A binder for this site on the CheW-like domain-containing protein from Viridilinea faced a mixed chemical problem. The surface consists largely of β-strands, whose greasy valine, leucine and isoleucine side chains lie among charged residues and exposed backbone groups. Covering the nonpolar parts risks cutting the polar ones off from water without giving them a new partner.

Target sequence: MMIEAKPTPSSTDAPLVVTFKVGRQIYALPLSAVLQVVRLPALTVVPGAPPGMCGMLNLRSTFIPVLDARIILGETSAISIESQVIILNASGDGQAEGGLLVDAVDIVRHYPSGSFAAVNGGDALVVGLLRDGAETAVVLDPAVLVMRAQRTA

Starting minibinder, 89 residues: MNFDFFLKGLDENQIENTFDLLSQLFENLLESDSEGEEEKFETLKEIFEYIVEGLEKRSDSEEIKKIIKKYRDLVDSYVKKFDEKVKNQ

Co-folded model of the target and the binder:
Amino acid sequence: MMIEAKPTPSSTDAPLVVTFKVGRQIYALPLSAVLQVVRLPALTVVPGAPPGMCGMLNLRSTFIPVLDARIILGETSAISIESQVIILNASGDGQAEGGLLVDAVDIVRHYPSGSFAAVNGGDALVVGLLRDGAETAVVLDPAVLVMRAQRTA
Amino acid sequence: MNFDFFLKGLDENQIENTFDLLSQLFENLLESDSEGEEEKFETLKEIFEYIVEGLEKRSDSEEIKKIIKKYRDLVDSYVKKFDEKVKNQ
């Protein structure tokens, strides 16, 4: 029985991503993994939650765990009124599976064809890098994010 | 499972979710005064058209045509609102 491999993006395609900032670094998620973006709402505190978990978000009667991207990625920044939560849908079924608190969501965009440099590893959160001139975005694996969010709950 | 990591958002089964996200981002630009908002707005329009072109090449479905028309009308309304916003600044 063949083990299903994680899909690898083609170097000839123009990657479609949602970009966002955490600290001074630009990050990206594939467009399909982002269900919506909400301003930072009141989160329900989870007693004894491990580092990296902000709490639970009630999204239309569905409670989802929210990760703090600053802690998960080791970035330094302060929560502000501009902070946002990216609602993740890694499975593609349209259901909210977890959230990622970030400093600012930027835009949906292409990066130039061939700009993606994959990073191969076991359970690594970082899939690779996207470059456009001097700008570099760190591409995250949405399935890893959802798995981490759900484990902390 | 043979999903394209970066192009999954062009999947016919997921396209309304993708268009809803784009609509949210258009609305955010209309409601805020951010640096480079004209360039960002133009980028969202280009992404919308790119996705529409991809769908039209892959599908003759009447359901897909209805979805495209719905969101094209919505984007046209965002363009009108953005033009008014810029004109009044």

All structures and effects on binding described here were computed, not measured, and may be mistaken.

In the starting model, the binder's first helix lay against target Leu31, Val34, Leu35, Val37 and Val108. Its second helix covered target Leu16 and the strand from Asp106 to His110. At each step a script made one swap in the parent sequence, meaning the best design up to that point, and the variant was compared with that parent.

The first step, Phe5 to Tyr in the binder's N-terminal loop, was predicted to leave the stability of the complex about the same. The phenylalanine had only grazed target Ser32, whereas the tyrosine packed against Pro30, and binder Leu21 picked up a contact with target Val37. The added hydroxyl thus appeared to be tolerated, but the new packing brought no clear benefit. Phe5 was retained.

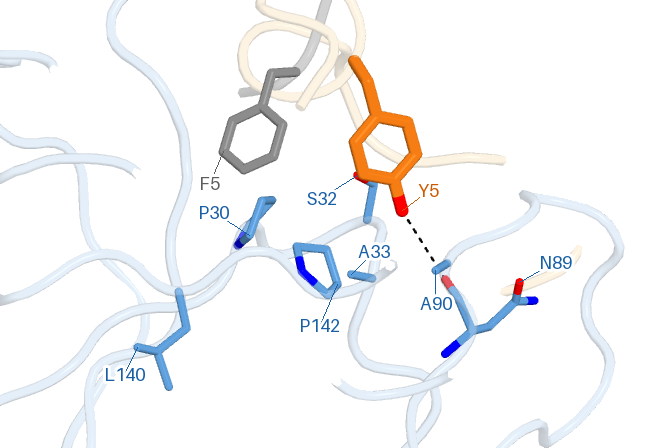
Binder Phe5 to Tyr near target Pro30 and Ser32, with the old side chain in gray, the new one in orange and target residues in blue. Dashes in these pictures mark polar contacts in a single prediction; some don't hold up in repeat predictions, and the text doesn't count them.

Changing Leu25 to Ala, in the first helix, was predicted to destabilize the complex severely. The leucine had rested on target Val108, and with alanine in its place the binder could no longer be positioned with confidence. There were therefore no reliable new contacts to examine, although a methyl group was plausibly too short to fill the space against this nonpolar strand. The swap was dropped.

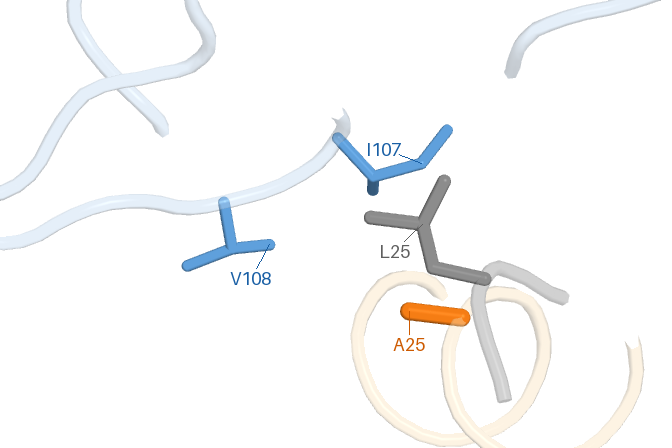
Binder Leu25 to Ala, shown with target Ile107 and Val108.

With Leu25 to Lys, the variant was expected to be a far weaker binder than its parent. The leucine's packing on target Val108 again gave way to a model with no dependable binding position. Lysine has ample length, but it ends in a charge that is costly to bury among hydrocarbon groups. Together with the alanine result, this suggested that the position needed both bulk and nonpolar character, and Leu25 stayed.

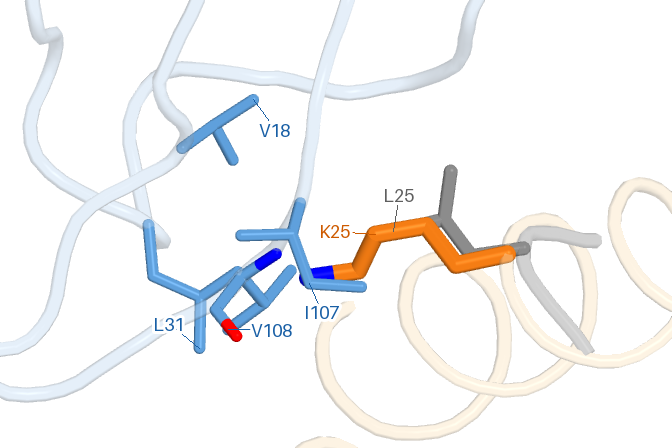
Binder Leu25 to Lys, with the variant laid onto the earlier design's pose beside target Val18, Leu31, Ile107 and Val108.

The next step, Leu10 to Ile in the N-terminal loop, made little difference to predicted binding. The leucine had no persistent contact with the target, and its branched isomer only brushed target Leu16 and Leu31. The binder shifted, and its Phe6 came to lie against target Leu130. These changes gave no net advantage, so the parent sequence was kept.

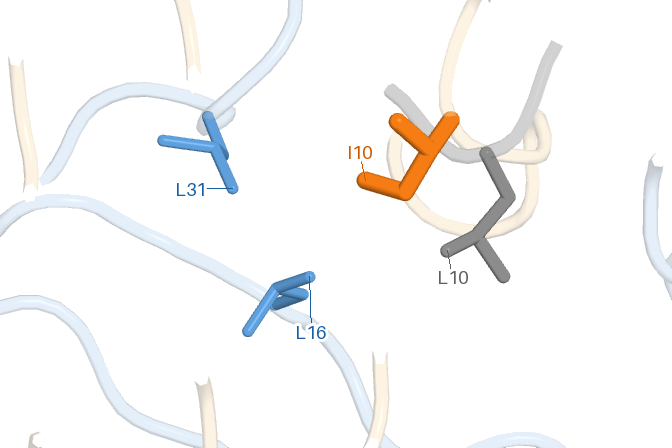
Binder Leu10 to Ile, shown with target Leu16 and Leu31.

In the second helix, Leu44 to Phe was predicted to destabilize the complex. Leucine had packed against target Ile107, but the larger ring made only glancing contact with Ile107 and Val108. Binder Leu25 also lost its packing on Val108, and binder Lys40 its packing on Ile107. Gains elsewhere, between binder Phe6 and target Leu130 and between binder Tyr50 and target Ser11, did not compensate. The rigid ring probably fitted poorly against this strand, and it was not adopted.

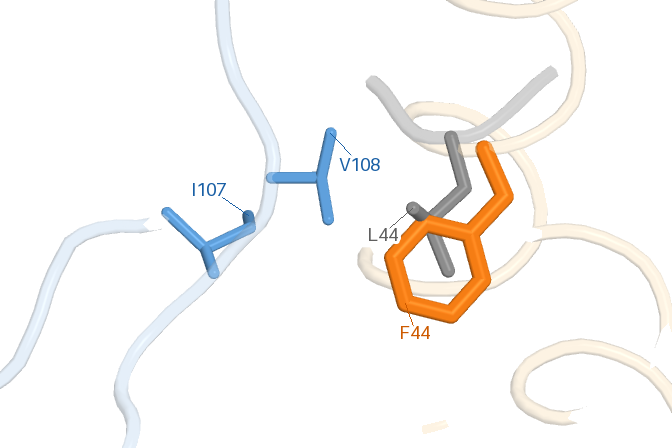
Binder Leu44 to Phe beside target Ile107 and Val108.

A weaker binder was expected from Ile47 to Leu, one turn further along that helix. The isoleucine had packed against target Leu16, Val108, Arg109 and His110, whereas leucine reached only Val108. The binder moved, gaining a contact from its Gln24 to target Gln36 but losing those from its Leu22 to target Val108 and its Leu44 to target Ile107. Because the two side chains have the same size and differ in where they branch, shape was the likely cause. Ile47 remained in place.

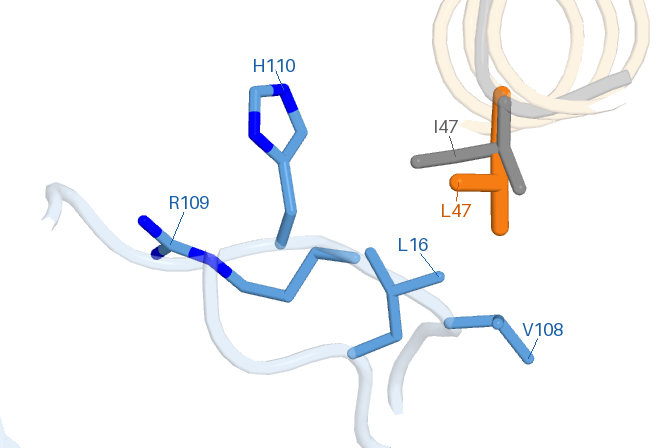
Binder Ile47 to Leu, shown with target Leu16, Val108, Arg109 and His110.

The swap of Leu44 to Gln was predicted to stabilize the complex greatly. Glutamine preserved the packing that leucine had made on target Ile107 and added a hydrogen bond to the backbone of Val108. Binder Leu21 gained packing on target Val37 and binder Lys40 on Asp106, while binder Leu25 lost its contact with Val108 and binder Ile47 with His110.

The hydrogen bond offered the most likely explanation. Glutamine can lay its methylene groups against a nonpolar neighbor while its amide pairs with an exposed backbone group, which neither leucine nor phenylalanine can do through its side chain. This variant became the parent sequence.

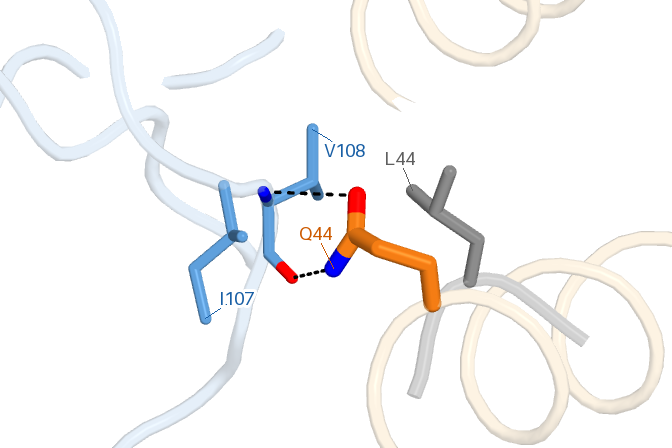
Binder Leu44 to Gln beside target Ile107 and Val108.

Against this new parent, Leu21 to Val in the first helix was expected to bind about as well. Leucine had lain on target Val34 and Val37; the shorter valine kept Val34 and, as the binder shifted, met Leu31 in place of Val37. This nonpolar patch seemed able to accommodate either side chain by trading one contact for another. The swap was not carried forward.

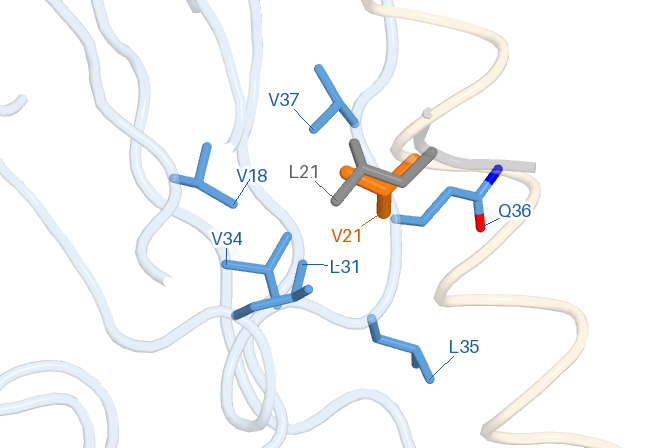
Binder Leu21 to Val near target Leu31, Val34 and Val37.

Replacing Glu31 with Ala, further along the first helix, was predicted neither to stabilize nor to destabilize the complex appreciably. The glutamate had formed a salt bridge with target Arg39, and alanine made no lasting contact. Salt bridges open to solvent often contribute little, because water solvates the separated charges well, and that may have applied here. The parent sequence kept Glu31.

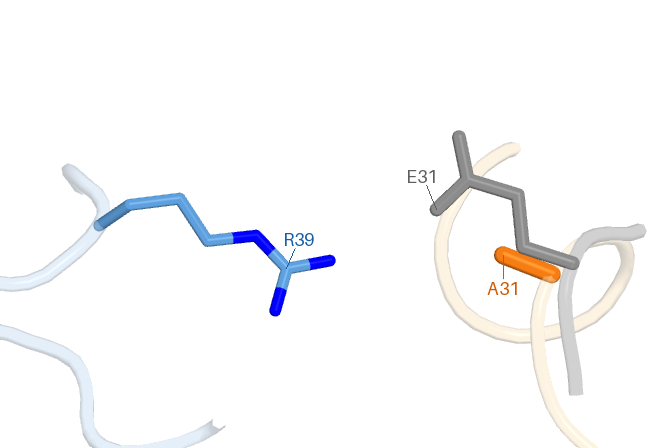
Binder Glu31 to Ala, shown with target Arg39.

The step from Asp11 to Thr, in the loop leading into the first helix, gave a design expected to be a stronger binder. Neither residue touched the target consistently, so direct contacts did not explain the result. Elsewhere, binder Phe5 settled onto target Leu31 and Ser32 and binder Thr43 onto Arg109, while binder Leu21 lost target Val34 and binder Ile51 lost Leu16. Removing the charge or adding a β-branch may have altered how the loop lay. Thr11 joined Gln44 in the parent sequence.

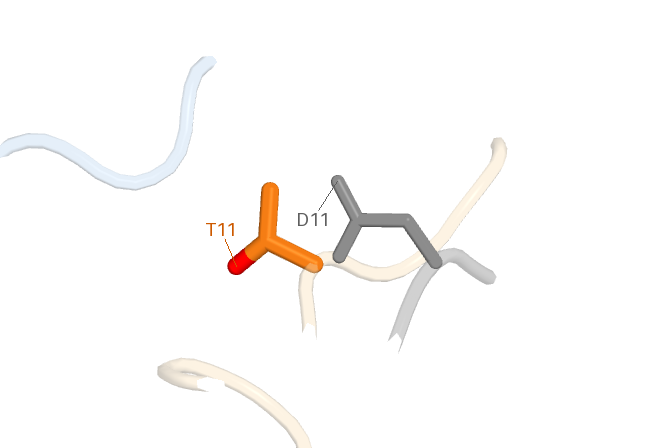
Binder Asp11 to Thr, with no target residue close enough to be drawn.

For Tyr50 to Leu in the second helix, the prediction was a less stable complex. Tyrosine had packed against target Leu16 and His110; leucine kept Leu16 and met Ser11 and Thr12, but lost the histidine. The binder also shifted, and its N-terminus rearranged. Binder Met1 left target Val127, binder Phe3 moved from target Pro15 and Val17 to Thr12 and Leu16, and binder Phe6 reached Ser32. Either the missing ring or the displaced N-terminus could have accounted for the loss, and the swap was discarded.

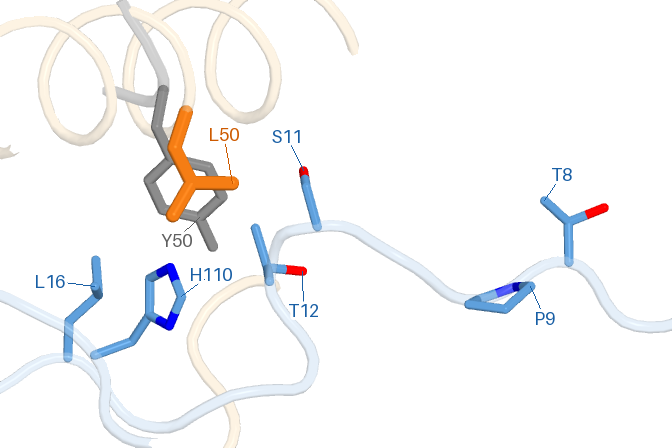
Binder Tyr50 to Leu near target Ser11, Thr12, Leu16 and His110.

Near the N-terminus, Asn2 to Glu left predicted binding essentially unchanged. Asparagine had made slight contact with target Pro30 and Ser32, and glutamate only skimmed Pro30. A side chain so loosely engaged could presumably keep its new charge in water. The parent sequence was not altered.

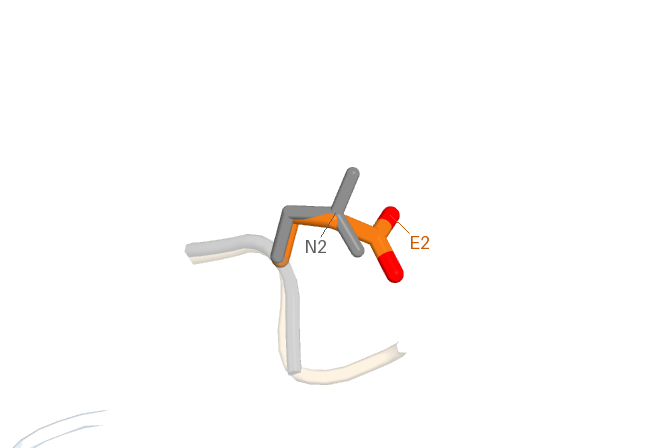
Binder Asn2 to Glu, with no target residue near enough to appear.

Exchanging Tyr50 for Gln was predicted to destabilize the complex. In place of the ring's packing on target Leu16 and His110, glutamine managed only a faint contact with His110. As with leucine, the binder shifted, its Met1 left target Val127, and its Phe3 left Pro15 and Val17; Phe3 and Phe6 instead met target Leu16 and Ser32, respectively. Since both a nonpolar and a polar replacement fell short, the broad aromatic side chain probably mattered, perhaps in part by holding the binder's orientation. Tyr50 was kept.

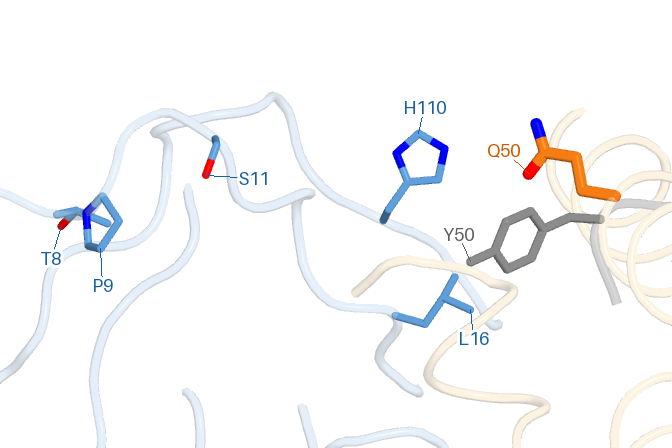
Binder Tyr50 to Gln, shown with target Ser11, Leu16 and His110.

The variant carrying Asp4 to Ser in the N-terminal loop was expected to be a weaker binder. Aspartate had only lightly touched target Ser11 and Ser32, and serine lightly touched Thr12, which explained little. However, the binder moved, and its Met1 again lost target Val127 while its Phe3 exchanged Pro15 and Val17 for Leu16. A new hydrogen bond from binder Asn2 to target Asp13 did not make up the difference. Asp4, which was retained, may have helped to hold the loop in a shape that seated its nonpolar neighbors.

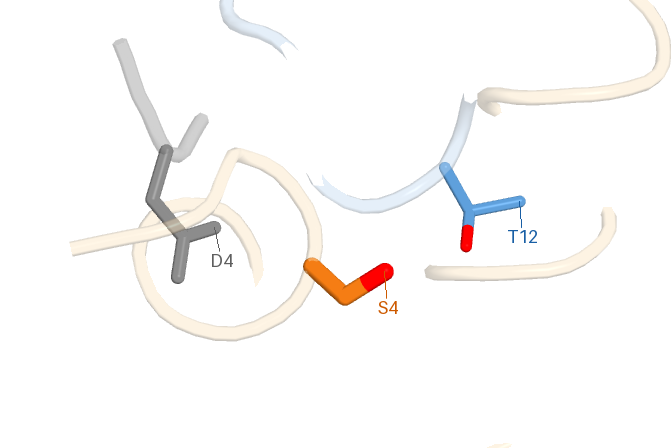
Binder Asp4 to Ser near target Thr12, with the old binder laid onto the new pose.

No appreciable change in stability was predicted for Asn2 to Gln. The longer amide made the same marginal contacts with target Pro30 and Ser32 as asparagine had. In keeping with the glutamate result, this position seemed indifferent to the polar side chains tried, and Asn2 stayed.

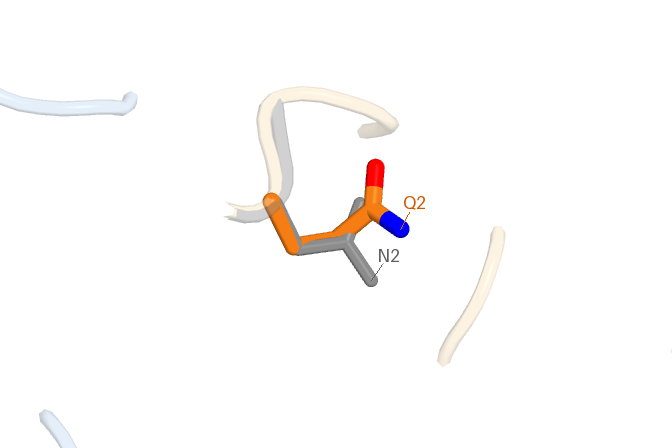
Binder Asn2 to Gln, with no target residue within drawing range.

The best design overall carried Leu44 to Gln and Asp11 to Thr. It was expected to be a far stronger binder than the starting design, and its interface was modelled with confidence.

Final sequence: MNFDFFLKGLTENQIENTFDLLSQLFENLLESDSEGEEEKFETQKEIFEYIVEGLEKRSDSEEIKKIIKKYRDLVDSYVKKFDEKVKNQ

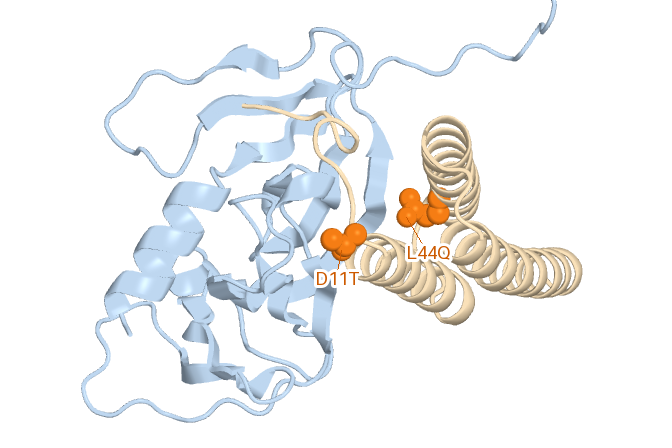
The whole final complex, with the target in pale blue, the binder in pale orange and the side chains that differ from the start as orange spheres.

Taken together, the predictions favored a binder that both packed against the target's Asp106 to His110 strand and paired with its backbone. At binder position 44 they preferred glutamine, lying on target Ile107 and hydrogen bonding to the backbone of Val108, over leucine or phenylalanine. They favored a bulky nonpolar residue at 25, where leucine finally rested on target Ile107, β-branched isoleucine at 47 against target Val108, Arg109 and His110, and aromatic tyrosine at 50 against target Leu16 and His110. The final model also included a salt bridge from binder Lys40 to target Asp106 and hydrogen bonds from binder Gln24 to target Gln84 and the Val37 backbone, though neither position was varied.

In the N-terminal loop, the predictions favored threonine at 11 and aspartate at 4, apparently for indirect reasons, along with an arrangement that kept binder Met1 on target Val127 and binder Phe3 on Pro15 and Val17. Binder positions 2, 5, 10, 21 and 31 tolerated the swaps tried. The changes to avoid, by these predictions, were above all a small or charged residue at 25, followed by an aromatic ring at 44, different branching at 47, loss of the ring at 50 and serine at 4.